Interviewer: The target is the RNA-binding protein KhpA from Chloroflexota, and its sequence is MDYKKLHDLLEFIAKGLVNDPESVKVDSSIEENTVHLKLSVATEDIGRVIGKQGRVANSIRHLLRAAASREGMQVIMDVVEPE
The starting binder, a 94-residue minibinder, reads DLKQLLRVYELVKEAIRVFRLRREAGDPEYVVAKEGLRILRRALRRQLRRGAIKSEEGKRLARRMIRRIRAAPAEDGGAEEEAKVEAAEEAEDQ

The two are predicted to dock like this:
Amino acid sequence: MDYKKLHDLLEFIAKGLVNDPESVKVDSSIEENTVHLKLSVATEDIGRVIGKQGRVANSIRHLLRAAASREGMQVIMDVVEPE
Amino acid sequence: DLKQLLRVYELVKEAIRVFRLRREAGDPEYVVAKEGLRILRRALRRQLRRGAIKSEEGKRLARRMIRRIRAAPAEDGGAEEEAKVEAAEEAEDQ
């Protein structure tokens, strides 16, 4: 059960990338061999975590997949709109 | 929180290992892995600058992570390029 590391990594990265770290929320769940991470940020910060052409989000996904590879786990990360 | 940073550090080491393996294999995902390390470095620097890391041990660990990330892509003479990227990121973050 090491998906807490993935949760912590995503939360830490997101807080460092946004202007409003207090609005950063990560919801995590595991289904079979897949960890699903939902990242919520303030509306003003959505572009910062997605990046031009999704480049930032894609790079974050690669970090998370690298981190998960030793555990044999798959990772799905979604950036979700606030409430 | 030092426990959170220790978990992040374990994952930083793994991210660097994967980056190096992909670079040696000529895997085009090497570029995406490199960008991920830069994003991680930027996040670490911003969290340090804004005072989000309270303990001295945590600050030392964050600085250590930054140094290791900086060194990984610069091994074969890319240090100047990485310094330019860092300067641009720092200017944008000000």
The effects on binding discussed here are plausible, but they are computed, as are the structures, and nothing has been measured. The first round makes two substitutions in the binder, V8I and A71K. How does the pair do?

Designer: It scores above the starting design, so V8I/A71K becomes the reference. Residue 8 is in the binder's first helix, where V8 rests against the target's L9 and F12, and I8 keeps both contacts. Residue 71, in the third helix, has no lasting contact with the target as A or as K. The contacts therefore don't explain the gain. The slightly larger I may fill the greasy patch better, but K71 arrives at the same time and could matter too.

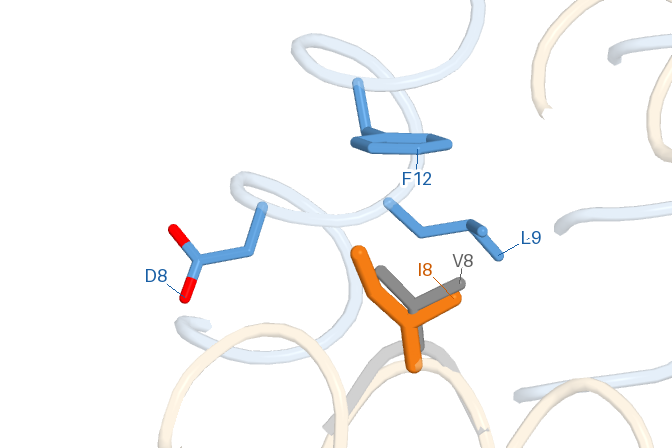
Close-up of V8I, with the old side chain in gray, the new one in orange and the target's D8, L9 and F12 in blue. These views use one predicted model apiece and draw its polar contacts as dashes; the text follows the consensus of the predictions, so the two can differ.

Interviewer: The next round turns to the second helix with E29M/A33L. What happens?

Designer: The pair scores above the reference and replaces it. Before the change, the binder's E29 and A33 only graze the target's H62. Afterwards M29 lies against H62, while L33 reaches the target's L63 and A66. The binder's L37 also gains contact with L63, whereas R46 and R50 lose some of theirs, to G16, N19 and P21. A likely reason is that the new side chains cover more of a nonpolar surface, though this round can't say which of them matters more.

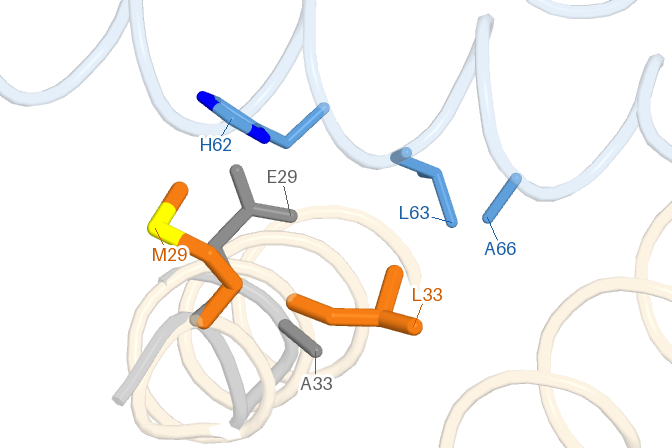
Close-up of E29M and A33L beside the target's H62, L63 and A66.

Interviewer: Staying in the second helix, the next round tries V32L/L40D. Does the reference change?

Designer: No, the pair scores far below it. In the reference, the binder's V32 touches the target's H62, and L40 sits among L9, I13 and L63, all nonpolar. The model can't place the variant with confidence, so there are no new contacts to compare. D40 is the likelier problem, since a negative charge suits a greasy pocket poorly, but V32L is never tested alone.

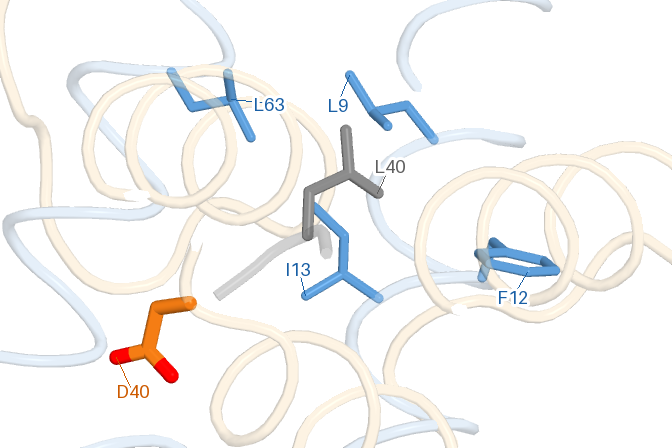
Close-up of L40D, with the variant laid onto the earlier design's pose, near the target's L9, F12, I13 and L63.

Interviewer: Now two aromatics, E14Y in the first helix and L44W in the second. How do they fare together?

Designer: They score below the reference, which stays. The binder's E14 forms a salt bridge with the target's R70, hydrogen-bonds to that residue's backbone and also touches A67. Y14 keeps only a packing contact with R70. W44 still covers the target's F12, as L44 does, but the binder's L37 and L40 each lose a contact nearby. Losing the negative charge opposite R70 is a plausible cause, with L44W as a possible contributor.

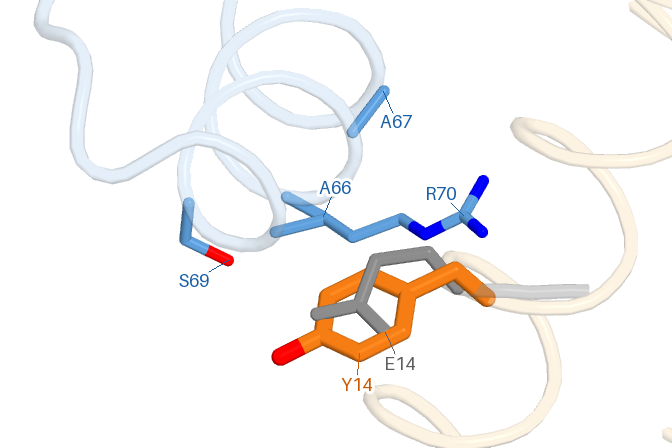
Close-up of E14Y near the target's A66, A67, S69 and R70.

Interviewer: The following round, A43T/L44A, alters two neighbors in the second helix. What is the result?

Designer: It scores far below the reference. A43 fits against the target's I13 and G16, and L44 covers F12. With both changed, no reliable pose emerges, so the new contacts are unknown. A44 offers F12 much less nonpolar surface, and T43 brings extra bulk and a polar group to a close-fitting spot. Either could be responsible.

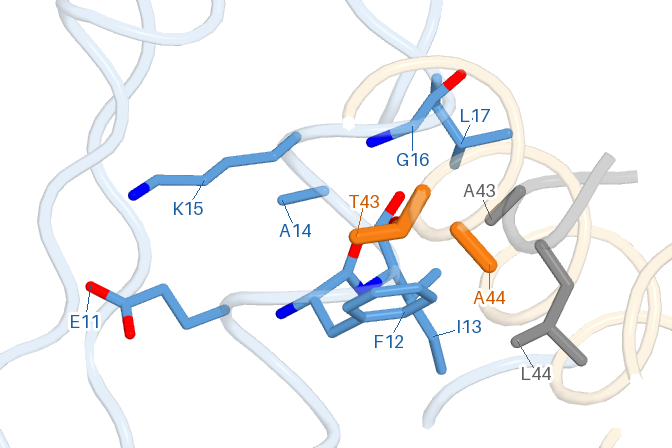
Close-up of A43T and L44A, with the variant laid onto the earlier design's pose, around the target's E11 to L17.

Interviewer: Next come two positively charged residues, in R7H/R50M. Do they matter?

Designer: Hardly, as a pair: the design scores level with the reference, which is kept. In the first helix, the binder's R7 has a salt bridge with the target's D8 but also sits near K4, which carries the same charge. H7 keeps only a contact with K5. In the second helix, R50 hydrogen-bonds to the backbone of K15 and V18, and M50 has no steady contact. New hydrogen bonds from the binder's E35 and R46 may make up for some of this. Giving up the repulsion from K4 may help as well.

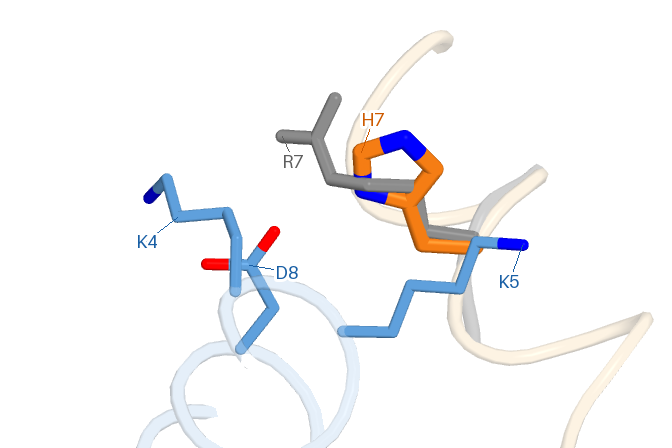
Close-up of R7H near the target's K4, K5 and D8.

Interviewer: The next round returns to the middle of the second helix with L40K/A43G. What do the predictions say?

Designer: The pair scores far below the reference. L40 is the binder residue set among the target's L9, I13 and L63, and A43 touches I13 and G16. Again the variant has no trustworthy pose. A charged K40 is poorly suited to that nonpolar setting, and G43 gives up the small methyl group facing I13. The two effects can't be separated here.

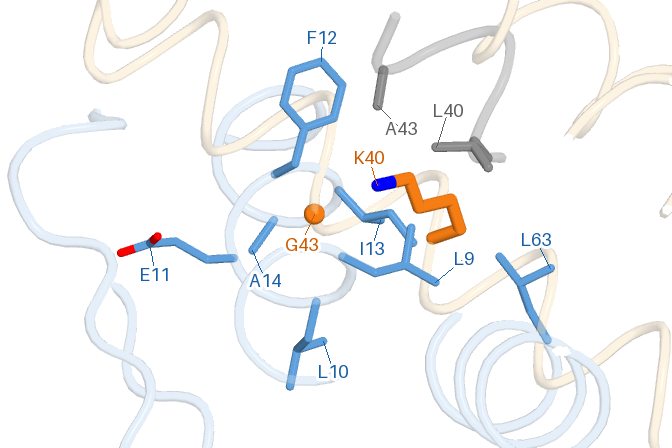
Close-up of L40K and A43G, with the variant laid onto the earlier design's pose, near the target's L9 to A14 and L63.

Interviewer: How about I39F/Q47R, also in the second helix?

Designer: That scores far below the reference too, and the binder settles in a different pose. I39 normally touches the target's L17, V56 and I60, while F39 meets H62 instead. Q47 lies along F12, K15 and G16, and R47 has no steady contact. The larger F may not fit where I did, and R47 would bring a positive charge toward K15. With the whole pose changed, neither can be singled out.

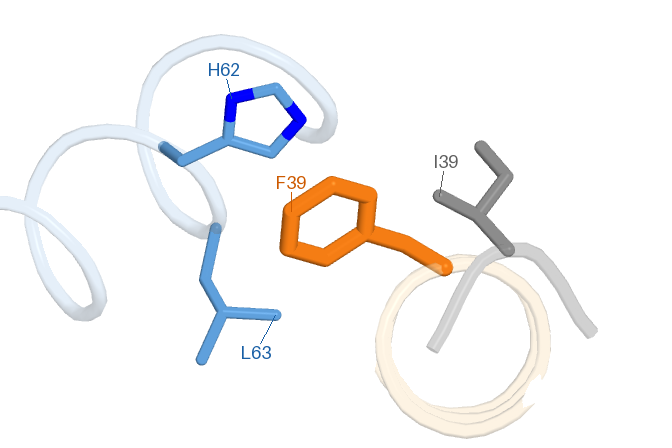
Close-up of I39F, with the old binder laid onto the new pose, near the target's H62 and L63.

Interviewer: The next round pairs a charge reversal, R17E, with a subtle change, L40I. Where does it land?

Designer: Far below the reference. In the first helix, the binder's R17 sits near the target's R70, a like charge, and E17 has no steady contact. I40 still touches I13 and L63 but loses L9. Elsewhere, E14 loses its hydrogen bond to the backbone of R70, L37 loses L63 and I53 loses F12. The different shape of I40 may loosen the packing, but the contacts don't fully account for so large a drop.

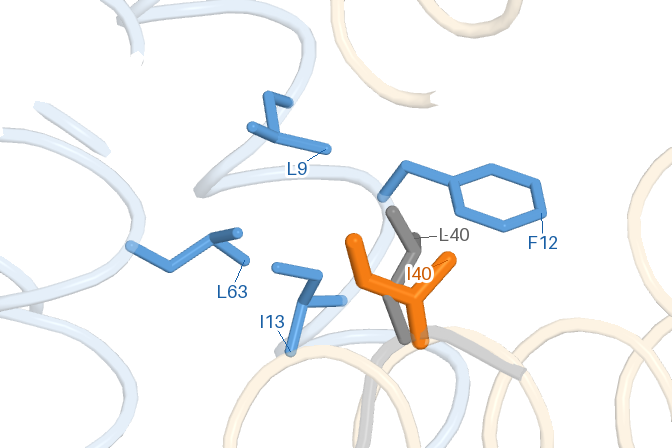
Close-up of L40I near the target's L9, F12, I13 and L63.

Interviewer: R17 comes up again, this time in R17H/M29E, which restores the starting residue at 29. Any effect?

Designer: Very little: it scores level with the reference, which remains in place. H17 has no steady contact, and E29 still lies against the target's H62, as M29 does. This hints that M29 isn't essential to the earlier gain from E29M/A33L, which would leave L33 as the likelier source. R17H could be hiding a small cost, though, so that stays an inference.

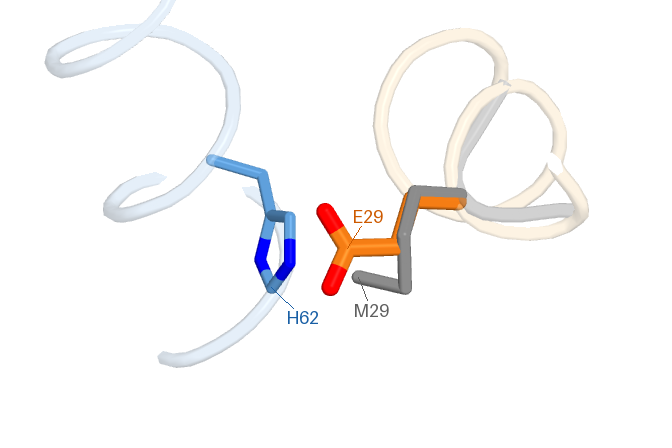
Close-up of M29E beside the target's H62.

Interviewer: Next, two more aromatics, A15W in the first helix and E35Y in the second. What do they do?

Designer: They score far below the reference. The binder's A15 only brushes the target's L63, A66 and A67. W15 makes fuller contact with L9, L63 and A66, yet the binder's L11 loses K5 and L6, and I8 loses D8. Y35 merely grazes S59, where E35 also grazes R55. W15 is probably too bulky for this close approach, gaining contacts of its own at its neighbors' expense.

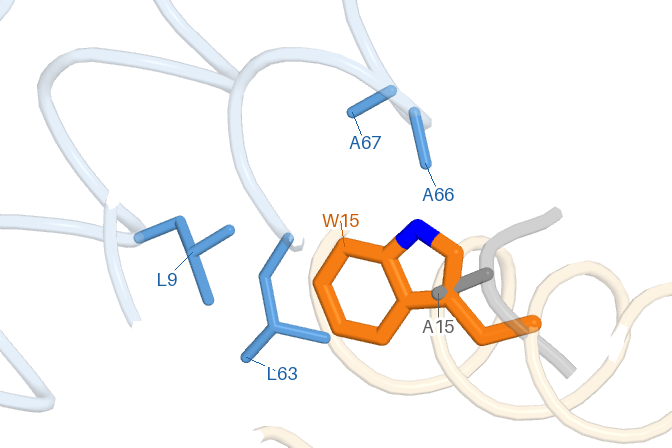
Close-up of A15W near the target's L9, L63, A66 and A67.

Interviewer: The same position gets a charged residue in A15K/L44A. Does that go differently?

Designer: No, this pair also scores far below the reference, and the pose shifts. K15 has no steady contact with the target, and A44 only skims F12, which L44 covers well. L2 and L5 in the binder pick up contacts with F12 and L9, but they don't rescue the score. The smaller A44 leaves F12 less covered, and K15 puts a charge beside a nonpolar surface, so both may contribute.

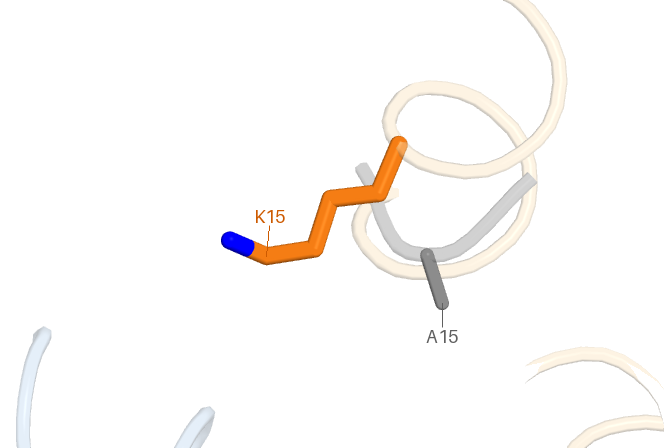
Close-up of A15K, with the old binder laid onto the new pose and no target residue close enough to be drawn.

Interviewer: Now R17I/R46Y, one substitution in each of the two main helices. How does it compare?

Designer: It scores below the reference. I17 has no steady contact. In the second helix, the binder's R46 hydrogen-bonds to the backbone of the target's G16, and Y46 only packs against that residue. R50 also gives up its hydrogen bonds to the backbone of K15 and V18, touching P21 instead, and E14 loses the one to R70's backbone. The loss of polar contacts is a plausible reason, though R17I can't be excluded.

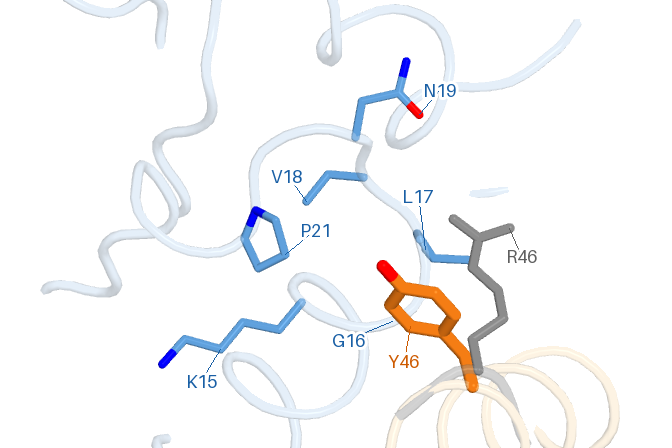
Close-up of R46Y near the target's K15, G16, L17, V18, N19 and P21.

Interviewer: E14Q/I39V looks gentle on paper. Is it?

Designer: Not in the predictions, which put it far below the reference. Q14 is close to E in size but has no charge to pair with the target's R70. V39 is a little smaller than I, which touches L17, V56 and I60. Without a dependable pose for the variant, the share of each change remains open.

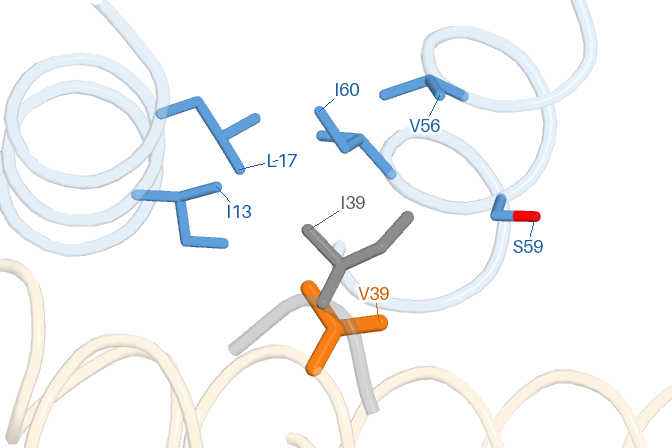
Close-up of I39V, with the variant laid onto the earlier design's pose, near the target's I13, L17, V56, S59 and I60.

Interviewer: The next round is I8A/L40K. What comes of trimming one side chain and charging another?

Designer: The pair scores far below the reference. I8 touches the target's D8, L9 and F12, and A8 has much less surface to offer them. K40 again puts a charge where L40 meets L9, I13 and L63. The pose is uncertain once more, so the blame can't be divided, but both changes weaken nonpolar contact in principle.

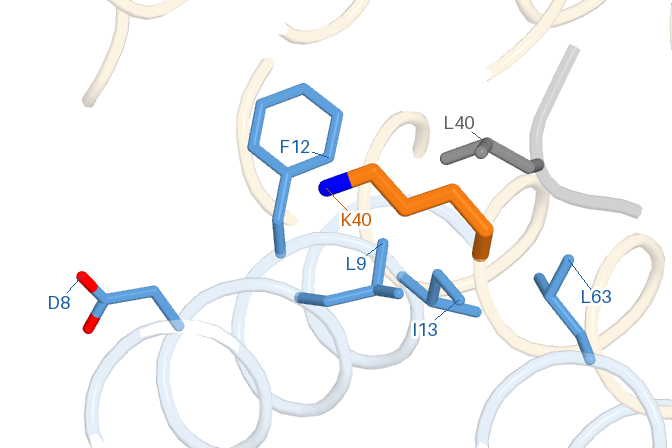
Close-up of I8A/L40K at L40K, with the variant laid onto the earlier design's pose, near the target's D8, L9, F12, I13 and L63.

Interviewer: I8 and E14 are next, together, as I8L/E14V. Where does this one fall?

Designer: Below the reference. L8 keeps the target's L9 and F12 but loses D8. V14 still touches A67 and R70, without the salt bridge or the hydrogen bond to R70's backbone. R46 gains hydrogen bonds to L17, V18 and N19 while losing the one to G16. The missing charge at 14 is the simplest explanation, though I8L may add to it.

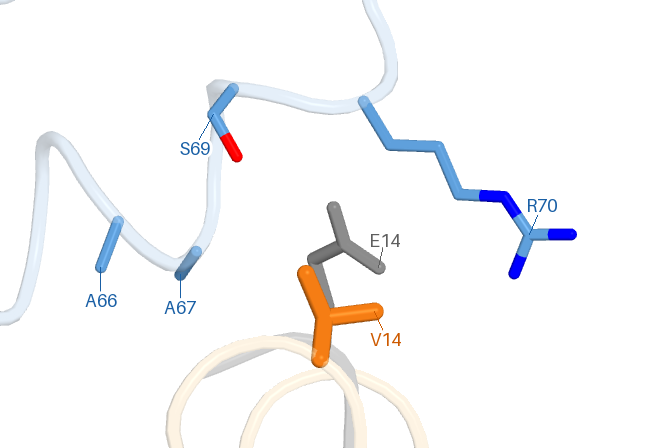
Close-up of E14V near the target's A66, A67, S69 and R70.

Interviewer: And Q4E/R7S, near the start of the first helix?

Designer: It scores level with the reference, so nothing is replaced. Q4 touches the target's D8, and E4 sits near it with the same negative charge. S7 keeps contact with K5 but loses R7's salt bridge with D8, along with its closeness to K4. Losing both an attraction and a repulsion at position 7 may roughly cancel out.

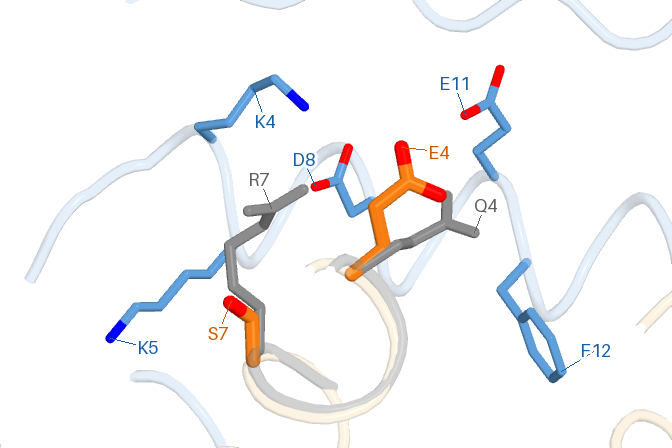
Close-up of Q4E and R7S near the target's K4, K5, D8, E11 and F12.

Interviewer: Which design stands at the end?

Designer: The one carrying V8I, A71K, E29M and A33L. It scores far above the start, and its predicted interface is confident. Its sequence is DLKQLLRIYELVKEAIRVFRLRREAGDPMYVVLKEGLRILRRALRRQLRRGAIKSEEGKRLARRMIRRIRKAPAEDGGAEEEAKVEAAEEAEDQ

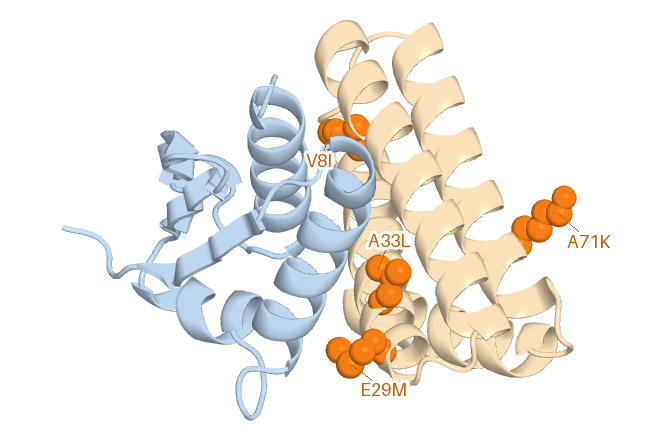
The whole final complex, with the target in pale blue, the binder in pale orange and the side chains that differ from the start shown as orange spheres.

Interviewer: So what does this target want from a binder?

Designer: The predictions favor two helices that lay nonpolar side chains over the target's L9, F12, I13, L63 and A66. Position 40 gives the most consistent signal: D, K and I all come with large drops, so L looks best there, though always with a partner changed too. L44 is the favored cover for F12, since both rounds with A score far lower, and W brings no gain. I suits position 39, where F and V each accompany a large drop, and position 8, where A and L both appear in losing pairs. L33 is probably a real improvement, reaching L63 and A66.

Small residues seem to belong at 15 and 43. W or K at 15, and T or G at 43, all appear in rounds that score far lower. At 14, a negative charge facing the target's R70 is favored, as Y, Q and V each come with a loss. R46 is worth keeping for its backbone hydrogen bond, on the thinner evidence of one paired round.

Other places look more forgiving. Position 7 accepts H or S, position 4 accepts E, position 50 accepts M and position 29 accepts E or M, all in pairs that score level. H is tolerated at 17, but E and I there appear only in losing pairs. What to avoid, then, is charge in the nonpolar center, bulk where the helices come close, and the loss of the acid opposite R70. Because substitutions always come in pairs, these are leanings to test one at a time.